Designing a minibinder for a DOT1 domain-containing protein from Desulfacinum

Target sequence: MILNTHMPMDLDEQLFHFLADYFREEDQRRGVYAVTAVGEFVPSSLAHVGQGMGNFLRRYAPHRRWLFLDAGSGDGRLVVLLALVFGLRTVGVEYDEELHRRSLQNIRRISRVHPPPHAPQILCGDFLDDALYAKHGLRFADFHVVFNYANNHTLLAEKVARDGGEGAYFLLYSPRPTGESFSGLRCVDTWELSPTASVCRGPYLQVYRKI

Starting binder sequence: MDFEDIIFFLLNNPEYGLTAEQLMKIMREMAKYASEEEIDEMIDLMLDYFKDDPDAIRDIEELRKELKEEKKKR

Co-folded model of the target and the binder:
């Protein structure tokens, strides 16, 4: 994983293992399956998403001022992965108040040990609601990359096509490539992440670009 | 996500370290919201994943029977 060519590879690896250990303990304490008012919470894999994000950054070499959105950020693990290991400017949005509170705790605990170069933010609300972003001095068009863990992704893809900035990317993490096309977006890459042995394929990261 | 996607991620996330007992507890919770067809789909995915483990296969088939009997009570 290379976001900054001058960062030592051992440091990135150490930070990743710190996060993996931290969230493994969280998963053991809290479980990995919960039902909320708006769906299920099943934490994503830091290894799989980290691989996919590494591929994205190598191929698309984002400007250092790019702002990333994790739409449906759960307990904050991907926001912290992006902010700490990849050094990205990151905002998360989580609708569930309990998960949102957990994510803020996680960010605080991790940041005390390893402060990210750009402090991440997690908002509580509906990632489709412009008033949420405005309340925090943001616009949806400010996000150059919008990430979603295959939950309510159709409406989010439509929002990226309609309200996203020029050249915005939509990244969809899912168990299988959907074959979906979204009006106003073009699929430019699909990556299989750490495929299992012969029986199960995936998960996948699909990259869409706003036309 | 549908139930097949949830089972996929529960089985294939390398960071979880779920025991069979923990996974079966999660399956029982999921089954409360699942149809008989969805239960069979979830069970078939588990059987495929554990196809080389005879003790797991036996336990998963017993889980199938348990879950289907609970649906018949409704």
């Amino acid at each position: 994983m290379i976001l900054n060519t001058h960062m030592p590879m051992d440091l990135d690896e150490q930070l990743f293992h710190f996060l993996a250990d931290y969230f493994r303990e969280e998963d053991q304490r809290r479980g990995v399956y919960a039902v909320t008012a708006v769906g299920e919470f099943v934490p994503s894999s830091l290894a799989h998403v980290g691989q996919g994000m590494g591929n994205f950054l190598r191929r698309y070499a984002p400007h250092r001022r790019w702002l990333f959105l994790d739409a449906g950020s759960g307990d904050g693990r991907l926001v912290v992965l992006l902010a700490l290991v990849f050094g990205l400017r990151t905002v998360g949005v989580e609708y569930d108040e309990e998960l949102h509170r957990r994510s803020l705790q996680n960010i605080r605990r991790i940041s005390r040990v390893h402060p990210p170069p750009h402090a991440p933010q997690i908002l509580c609300g509906d990632f489709l609601d412009d008033a949420l972003y405005a309340k925090h001095g943001l616009r949806f068009a400010d996000f150059h990359v919008v990430f979603n863990y295959a939950n309510n992704h159709t409406l989010l893809a439509e929002k990226v096509a309609r309200d996203g900035g020029e050249g915005a990317y939509f990244l969809l993490y899912s168990p299988r490539p959907t074959g979906e096309s979204f009006s106003g977006l073009r699929c430019v890459d699909t990556w299989e992440l750490s495929p299992t042995a012969s029986v199960c394929r995936g998960p996948y990261l699909q990259v869409y670009r706003k036309i | 996500m549908d139930f097949e996607d949830i089972i996929f991620f529960l089985l294939n996330n390398p960071e979880y370290g779920l025991t069979a007992e923990q996974l079966m507890k999660i399956m029982r919770e999921m089954a409360k919201y699942a149809s008989e067809e969805e239960i069979d789909e979830m069970i078939d995915l588990m059987l495929d994943y554990f196809k080389d483990d005879p003790d797991a296969i036996r336990d998963i088939e017993e889980l199938r029977k348990e879950l289907k009997e609970e649906k018949k009570k409704r």

Every complex described here is a computed model, and every binding outcome is a prediction from such models rather than a measurement.

What would you expect if I6M were applied to the parent, meaning the best design so far, here the starting binder? I6, in the binder's first helix, packs against target Y33 and E40.

Prediction: Expect weaker binding, so the parent stays. Methionine keeps both contacts and reaches target V42, but binder N13 and Y16 lose their hydrogen bonds to the target's P43 backbone. The longer side chain may shift the nearby loop, at a cost that gains elsewhere do not repay.

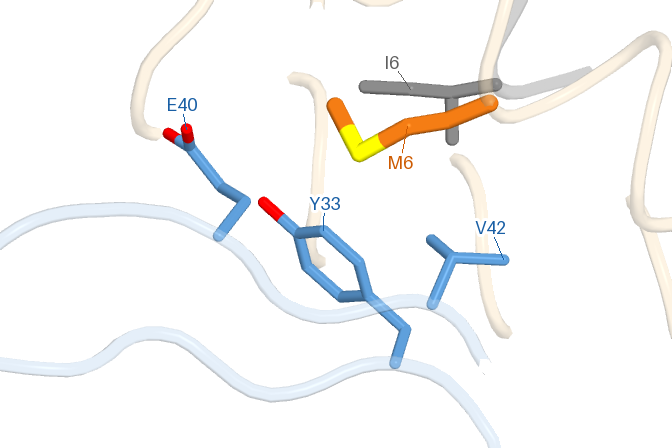
I6M beside target Y33, E40 and V42, with the old side chain gray, the new one orange and target residues blue. In every panel, a dashed line is a polar contact in that particular model; some don't hold up in repeat predictions, and the text doesn't count them.

True or false: I6R+E15D would favor binding? Binder I6 touches target Y33 and E40, while the loop residue E15 hydrogen-bonds to target S45 and the backbone of L46 and A47.

Prediction: False; it would disfavor binding, and it is dropped. The model finds no reliable placement for the binder. Arginine may suit a packed site poorly, or aspartate may be too short to reach those backbone groups; either change could be responsible.

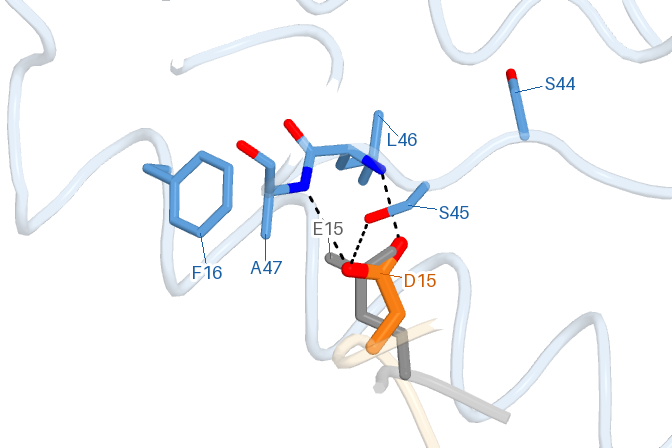
E15D near target S45, L46 and A47.

Is P14D predicted to make a better binder? P14 sits in the loop after the binder's first helix and rests against target H48.

Prediction: No, predicted worse, and the parent stands. The binder's position becomes uncertain, so no new contacts can be read. Proline restricts the backbone and may hold this loop in shape for binding.

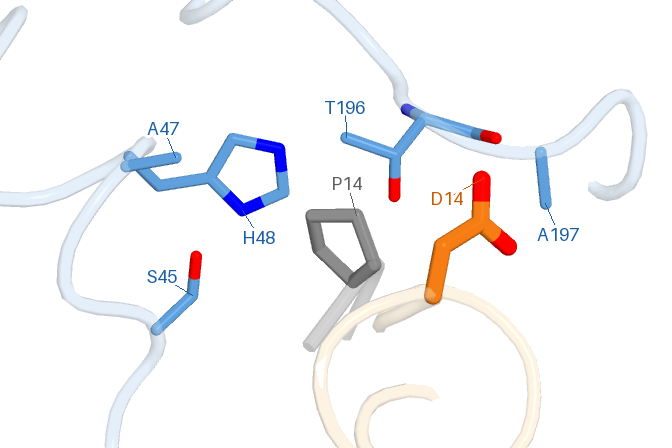
P14D near target S45, H48 and T196.

Suppose F9H+Y16I were present. Would the binder become poorer? Its first-helix F9 packs against target Y149, Y173, S174 and P175. Its loop residue Y16 touches target V32, V42 and P43 and hydrogen-bonds to the P43 backbone.

Prediction: No, about as good as before, and the parent is retained. H9 keeps the packing and adds a hydrogen bond to target Y149, while I16 gives up V42 and the backbone bond. Gains and losses may cancel.

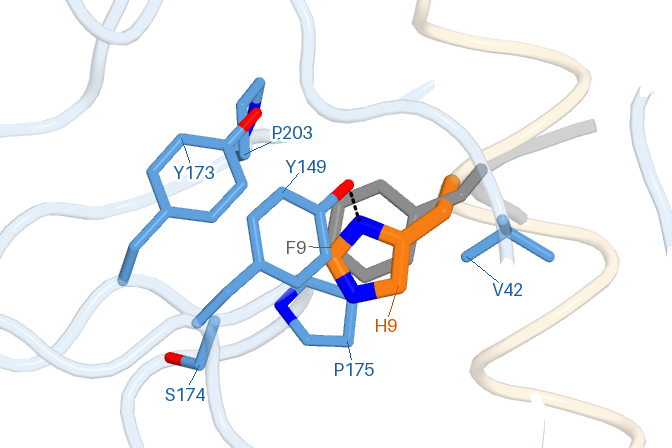
F9H among target Y149, Y173, S174 and P175.

What would you expect from F3K? F3, early in the binder's first helix, makes no lasting contact with the target.

Prediction: Expect stronger binding, probably; this design becomes the parent. K3 lies against target E40 and forms a salt bridge with it. The likely benefit is that an idle hydrophobic group gives way to a complementary charge.

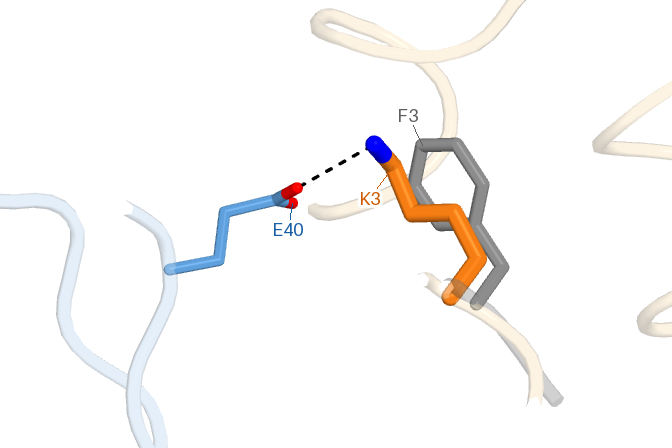
F3K beside target E40.

True or false: I26L would favor binding? I26, in the binder's second helix, packs against target Y33.

Prediction: False; it would strongly disfavor binding, and it is discarded. No dependable binding arrangement emerges. Leucine is the same size as isoleucine but branches farther from the backbone, so shape probably matters here, either against the target or within the binder's fold.

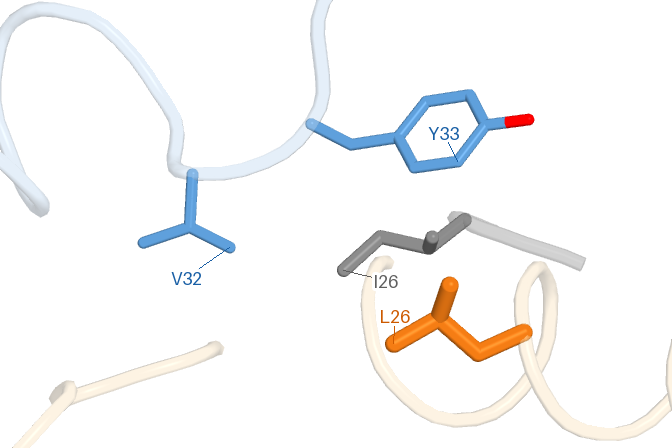
I26L near target V32 and Y33.

Is F9M+Y16H predicted to improve on the parent? Binder F9 now touches target V42, Y149, Y173, P175 and P203. Binder Y16 touches V32 and P43 and hydrogen-bonds to the P43 backbone.

Prediction: Yes, predicted better, and both changes carry forward. M9 keeps those contacts except V42. H16 leaves P43, stays on V32 and hydrogen-bonds to target D27. Flexible methionine may fit its ring-lined pocket well, and histidine offers the acid a polar partner, but neither can be credited alone.

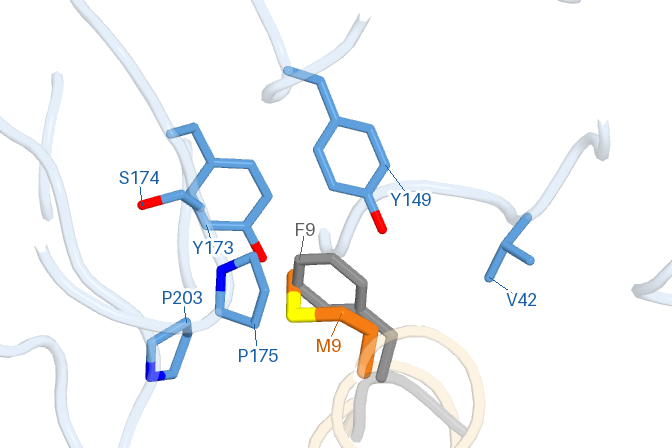
F9M among target Y149, Y173, P175 and P203.

Suppose T19K were present. Would binding suffer? T19 lies in the loop before the binder's second helix and has no persistent target contact.

Prediction: No, about as good as before, so the parent stays. Lysine finds no partner either, and a charge away from the target probably matters little.

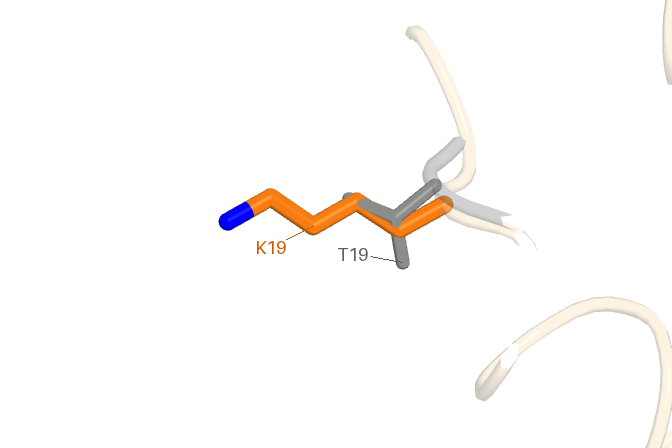
T19K, with no target residue close enough to be drawn.

What would you expect from N12Y? N12, at the end of the binder's first helix, packs against target H48 and V199. It hydrogen-bonds with H48, T196 and the R201 backbone.

Prediction: Expect weaker binding, likely; the change is dropped. Tyrosine trades that network for packing on target C200. A bulky ring probably cannot reproduce the close hydrogen bonds of a small amide.

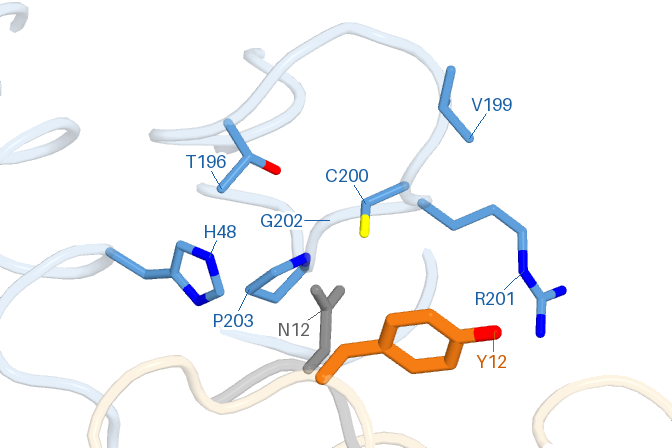
N12Y near target H48, T196, V199, C200 and R201.

True or false: D2K would favor binding? D2, at the binder's N-terminus, forms a salt bridge with target R176.

Prediction: False; binding would be about the same, and the parent is kept. K2 puts a positive charge near the arginine with no evident penalty. Perhaps this terminal pairing is too mobile to contribute much.

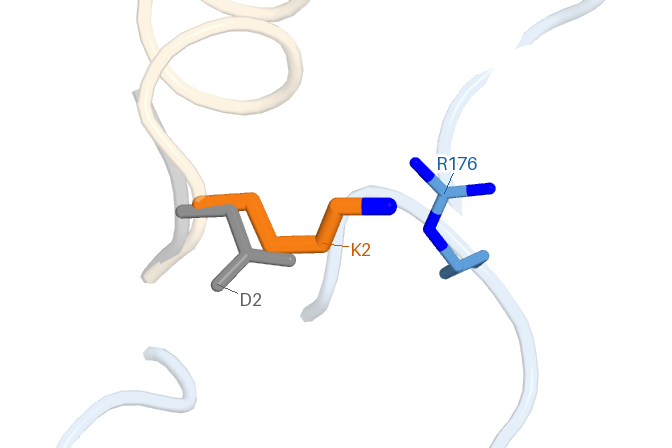
D2K beside target R176.

Is N13S predicted to be the better binder? N13, just past the binder's first helix, packs against target S45.

Prediction: No, predicted worse, so asparagine stays. Serine still touches S45, but binder E15 loses a backbone hydrogen bond to target R24, and binder K3 no longer packs on E40. The local contact does not explain the result; asparagine may help position the loop.

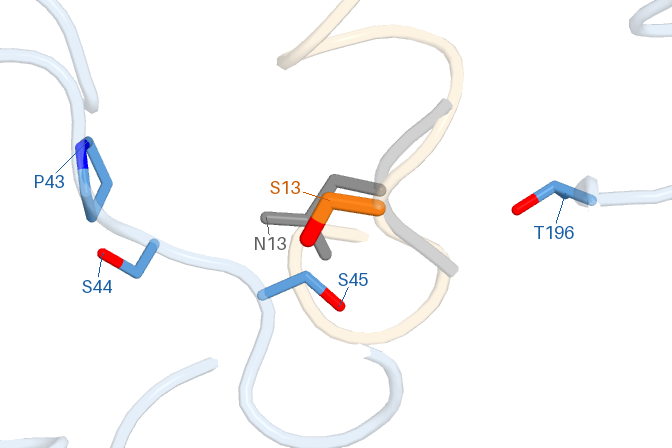
N13S near target P43, S44 and S45.

Suppose L10S+L18S were present. Would the binder become poorer? Its first-helix L10 packs against target V32 and V42, while its loop residue L18 only grazes V32.

Prediction: Yes, a far poorer one, and it is set aside. S10 merely brushes target V42 and S18 brushes T196, while binder I26 loses target Y33. Small polar groups probably remove hydrophobic packing that supports both interface and fold, though each change's share is unknown.

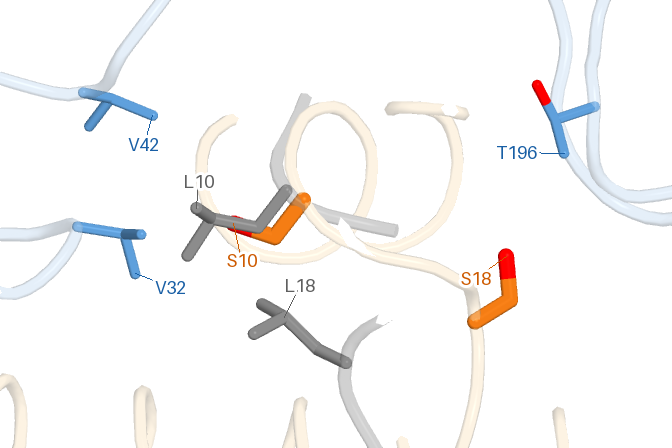
L10S+L18S near target V32, V42 and T196.

What would you expect from I6F+M30L? Binder I6 now packs against target Y33, E40 and V42, and M30, in the second helix, also touches that tyrosine.

Prediction: Expect weaker binding; the parent remains. F6 keeps only V42, and L30 hardly reaches E40. Both leave target Y33, as does binder E29, which suggests that the new shapes together spoil the fit around this ring.

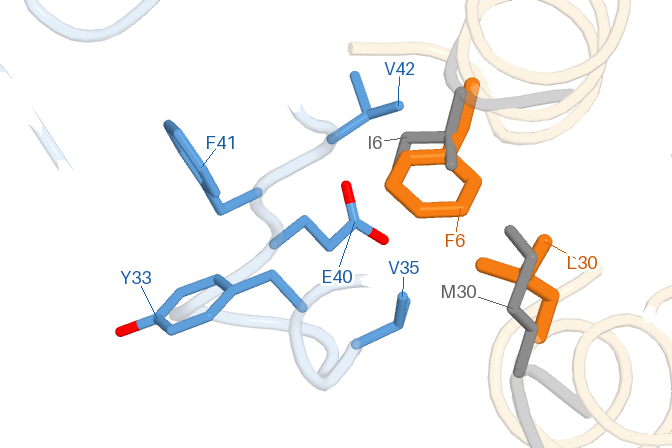
I6F+M30L near target Y33, E40 and V42.

True or false: I26V+Y33R would favor binding? Both sit in the binder's second helix, where I26 touches target Y33 and the binder's own Y33 touches target V35.

Prediction: True, and this design becomes the parent. V26 and R33 keep the same partners. Binder N13 hydrogen-bonds to the target's P43 backbone again, and binder Q22 and the H16 backbone bond to target Q28, although H16 loses its bond to D27. Valine, unlike leucine, retains isoleucine's branching near the backbone, and arginine's long stem can pack like a hydrophobic group. The pair may let the binder settle better, but their effects cannot be separated.

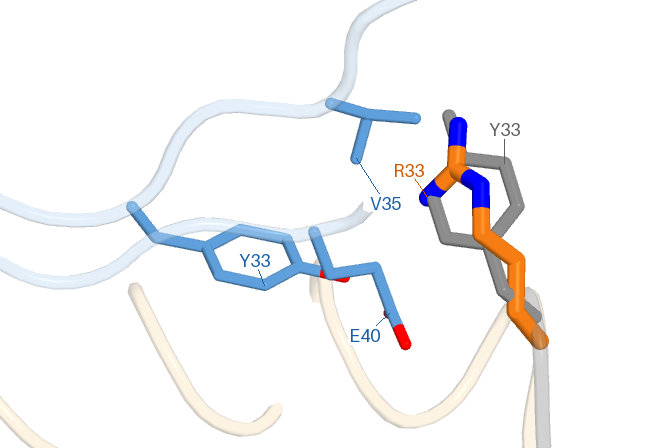
Y33R near target Y33, V35 and E40.

Is N12F predicted to bind better? Binder N12 packs against target H48 and V199, bonds to H48 through its own backbone, and hydrogen-bonds to the T196 and R201 backbones.

Prediction: No, predicted worse, and asparagine is kept. Phenylalanine retains V199 and the backbone bond to H48 but cannot bond to T196 or R201. As with tyrosine, lost polar contacts are the likely cost.

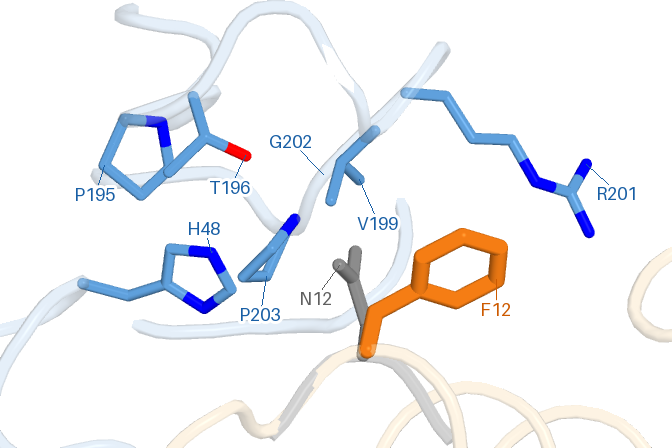
N12F near target H48, T196, V199 and R201.

Suppose L10V+L11S were present. Would binding suffer? In the binder's first helix, L10 packs against target V32, and L11 lightly touches T196 and V199.

Prediction: Yes, a far poorer binder, so neither change is kept. V10 touches target V42 instead of V32, S11 makes only glancing contacts, and binder N13 loses its bond to the P43 backbone. Shrinking both leucines may loosen the binder's core. Both designs that replace L10 fare much worse, but neither changes it alone.

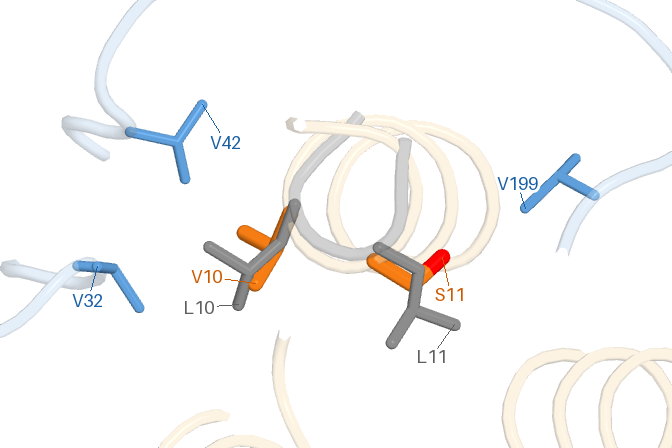
L10V+L11S near target V32, V42 and V199.

What would you expect from K3R+Y49F? Binder K3 packs against target E40 and forms a salt bridge with it. Y49, in the binder's third helix, rests on target S198 and V199.

Prediction: Expect weaker binding, likely, and the parent holds. R3 keeps the salt bridge but loses the packing, while F49 keeps both partners. These small differences do not clearly explain the decline or show which change causes it.

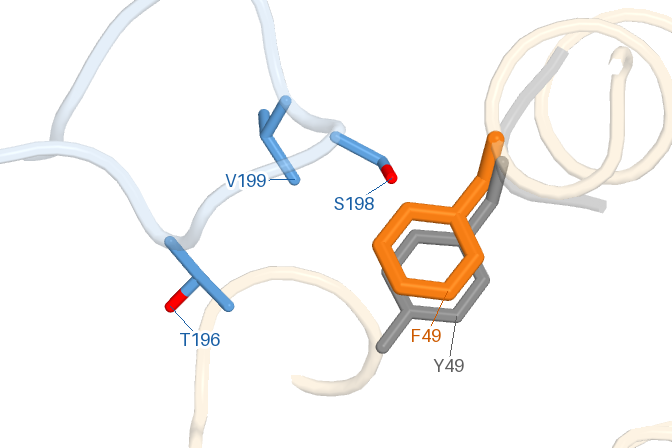
Y49F near target T196, S198 and V199.

True or false: M1Y would favor binding? M1, the binder's first residue, packs against target Y149 and P175.

Prediction: False; it would disfavor binding, and methionine stays. Tyrosine touches Y149 and A150 but loses P175. A flexible chain may fit this spot better than a rigid ring.

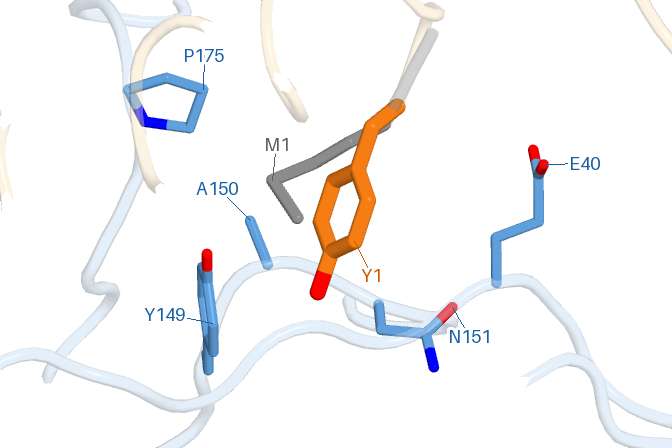
M1Y near target Y149, A150 and P175.

The best design overall carries F3K+F9M+Y16H+I26V+Y33R. It is predicted to bind far better than the starting binder, and its interface is modelled with confidence.

Final binder sequence: MDKEDIIFMLLNNPEHGLTAEQLMKVMREMAKRASEEEIDEMIDLMLDYFKDDPDAIRDIEELRKELKEEKKKR

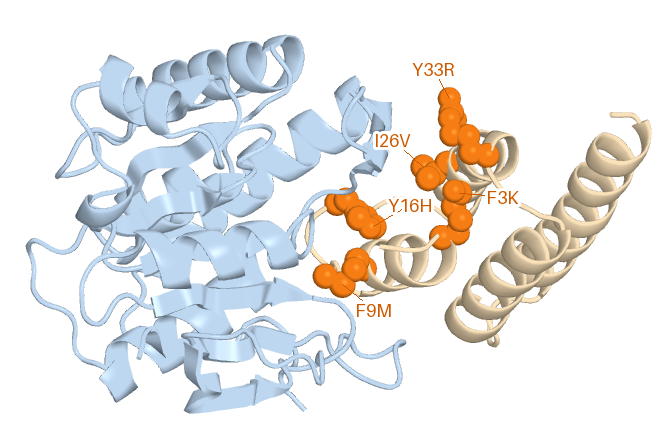
The whole final complex, with the target pale blue, the binder pale orange and side chains that differ from the start as orange spheres.

The predictions favor a first helix with well-fitted hydrophobic side chains: binder I6 against target V42 and E40, F8 and M9 around target P175 and P203, and L10 against target V32. Methionine suits binder position 1, beside target Y149, and lysine at position 3 complements target E40. In the second helix, they favor isoleucine or valine at position 26 and methionine at 30, both against target Y33, with arginine accepted at 33.

Between these helices, the predictions favor keeping binder N12, N13, P14 and E15, a stretch that hydrogen-bonds extensively to the target's backbone, with histidine accepted at 16. Binder positions 2 and 19 tolerate lysine without a predicted gain. The changes to avoid are aromatic rings at 1 and 12, leucine at 26, the bulkier or longer replacements tried at 6, and paired changes that shrink the leucines at 10, 11 and 18.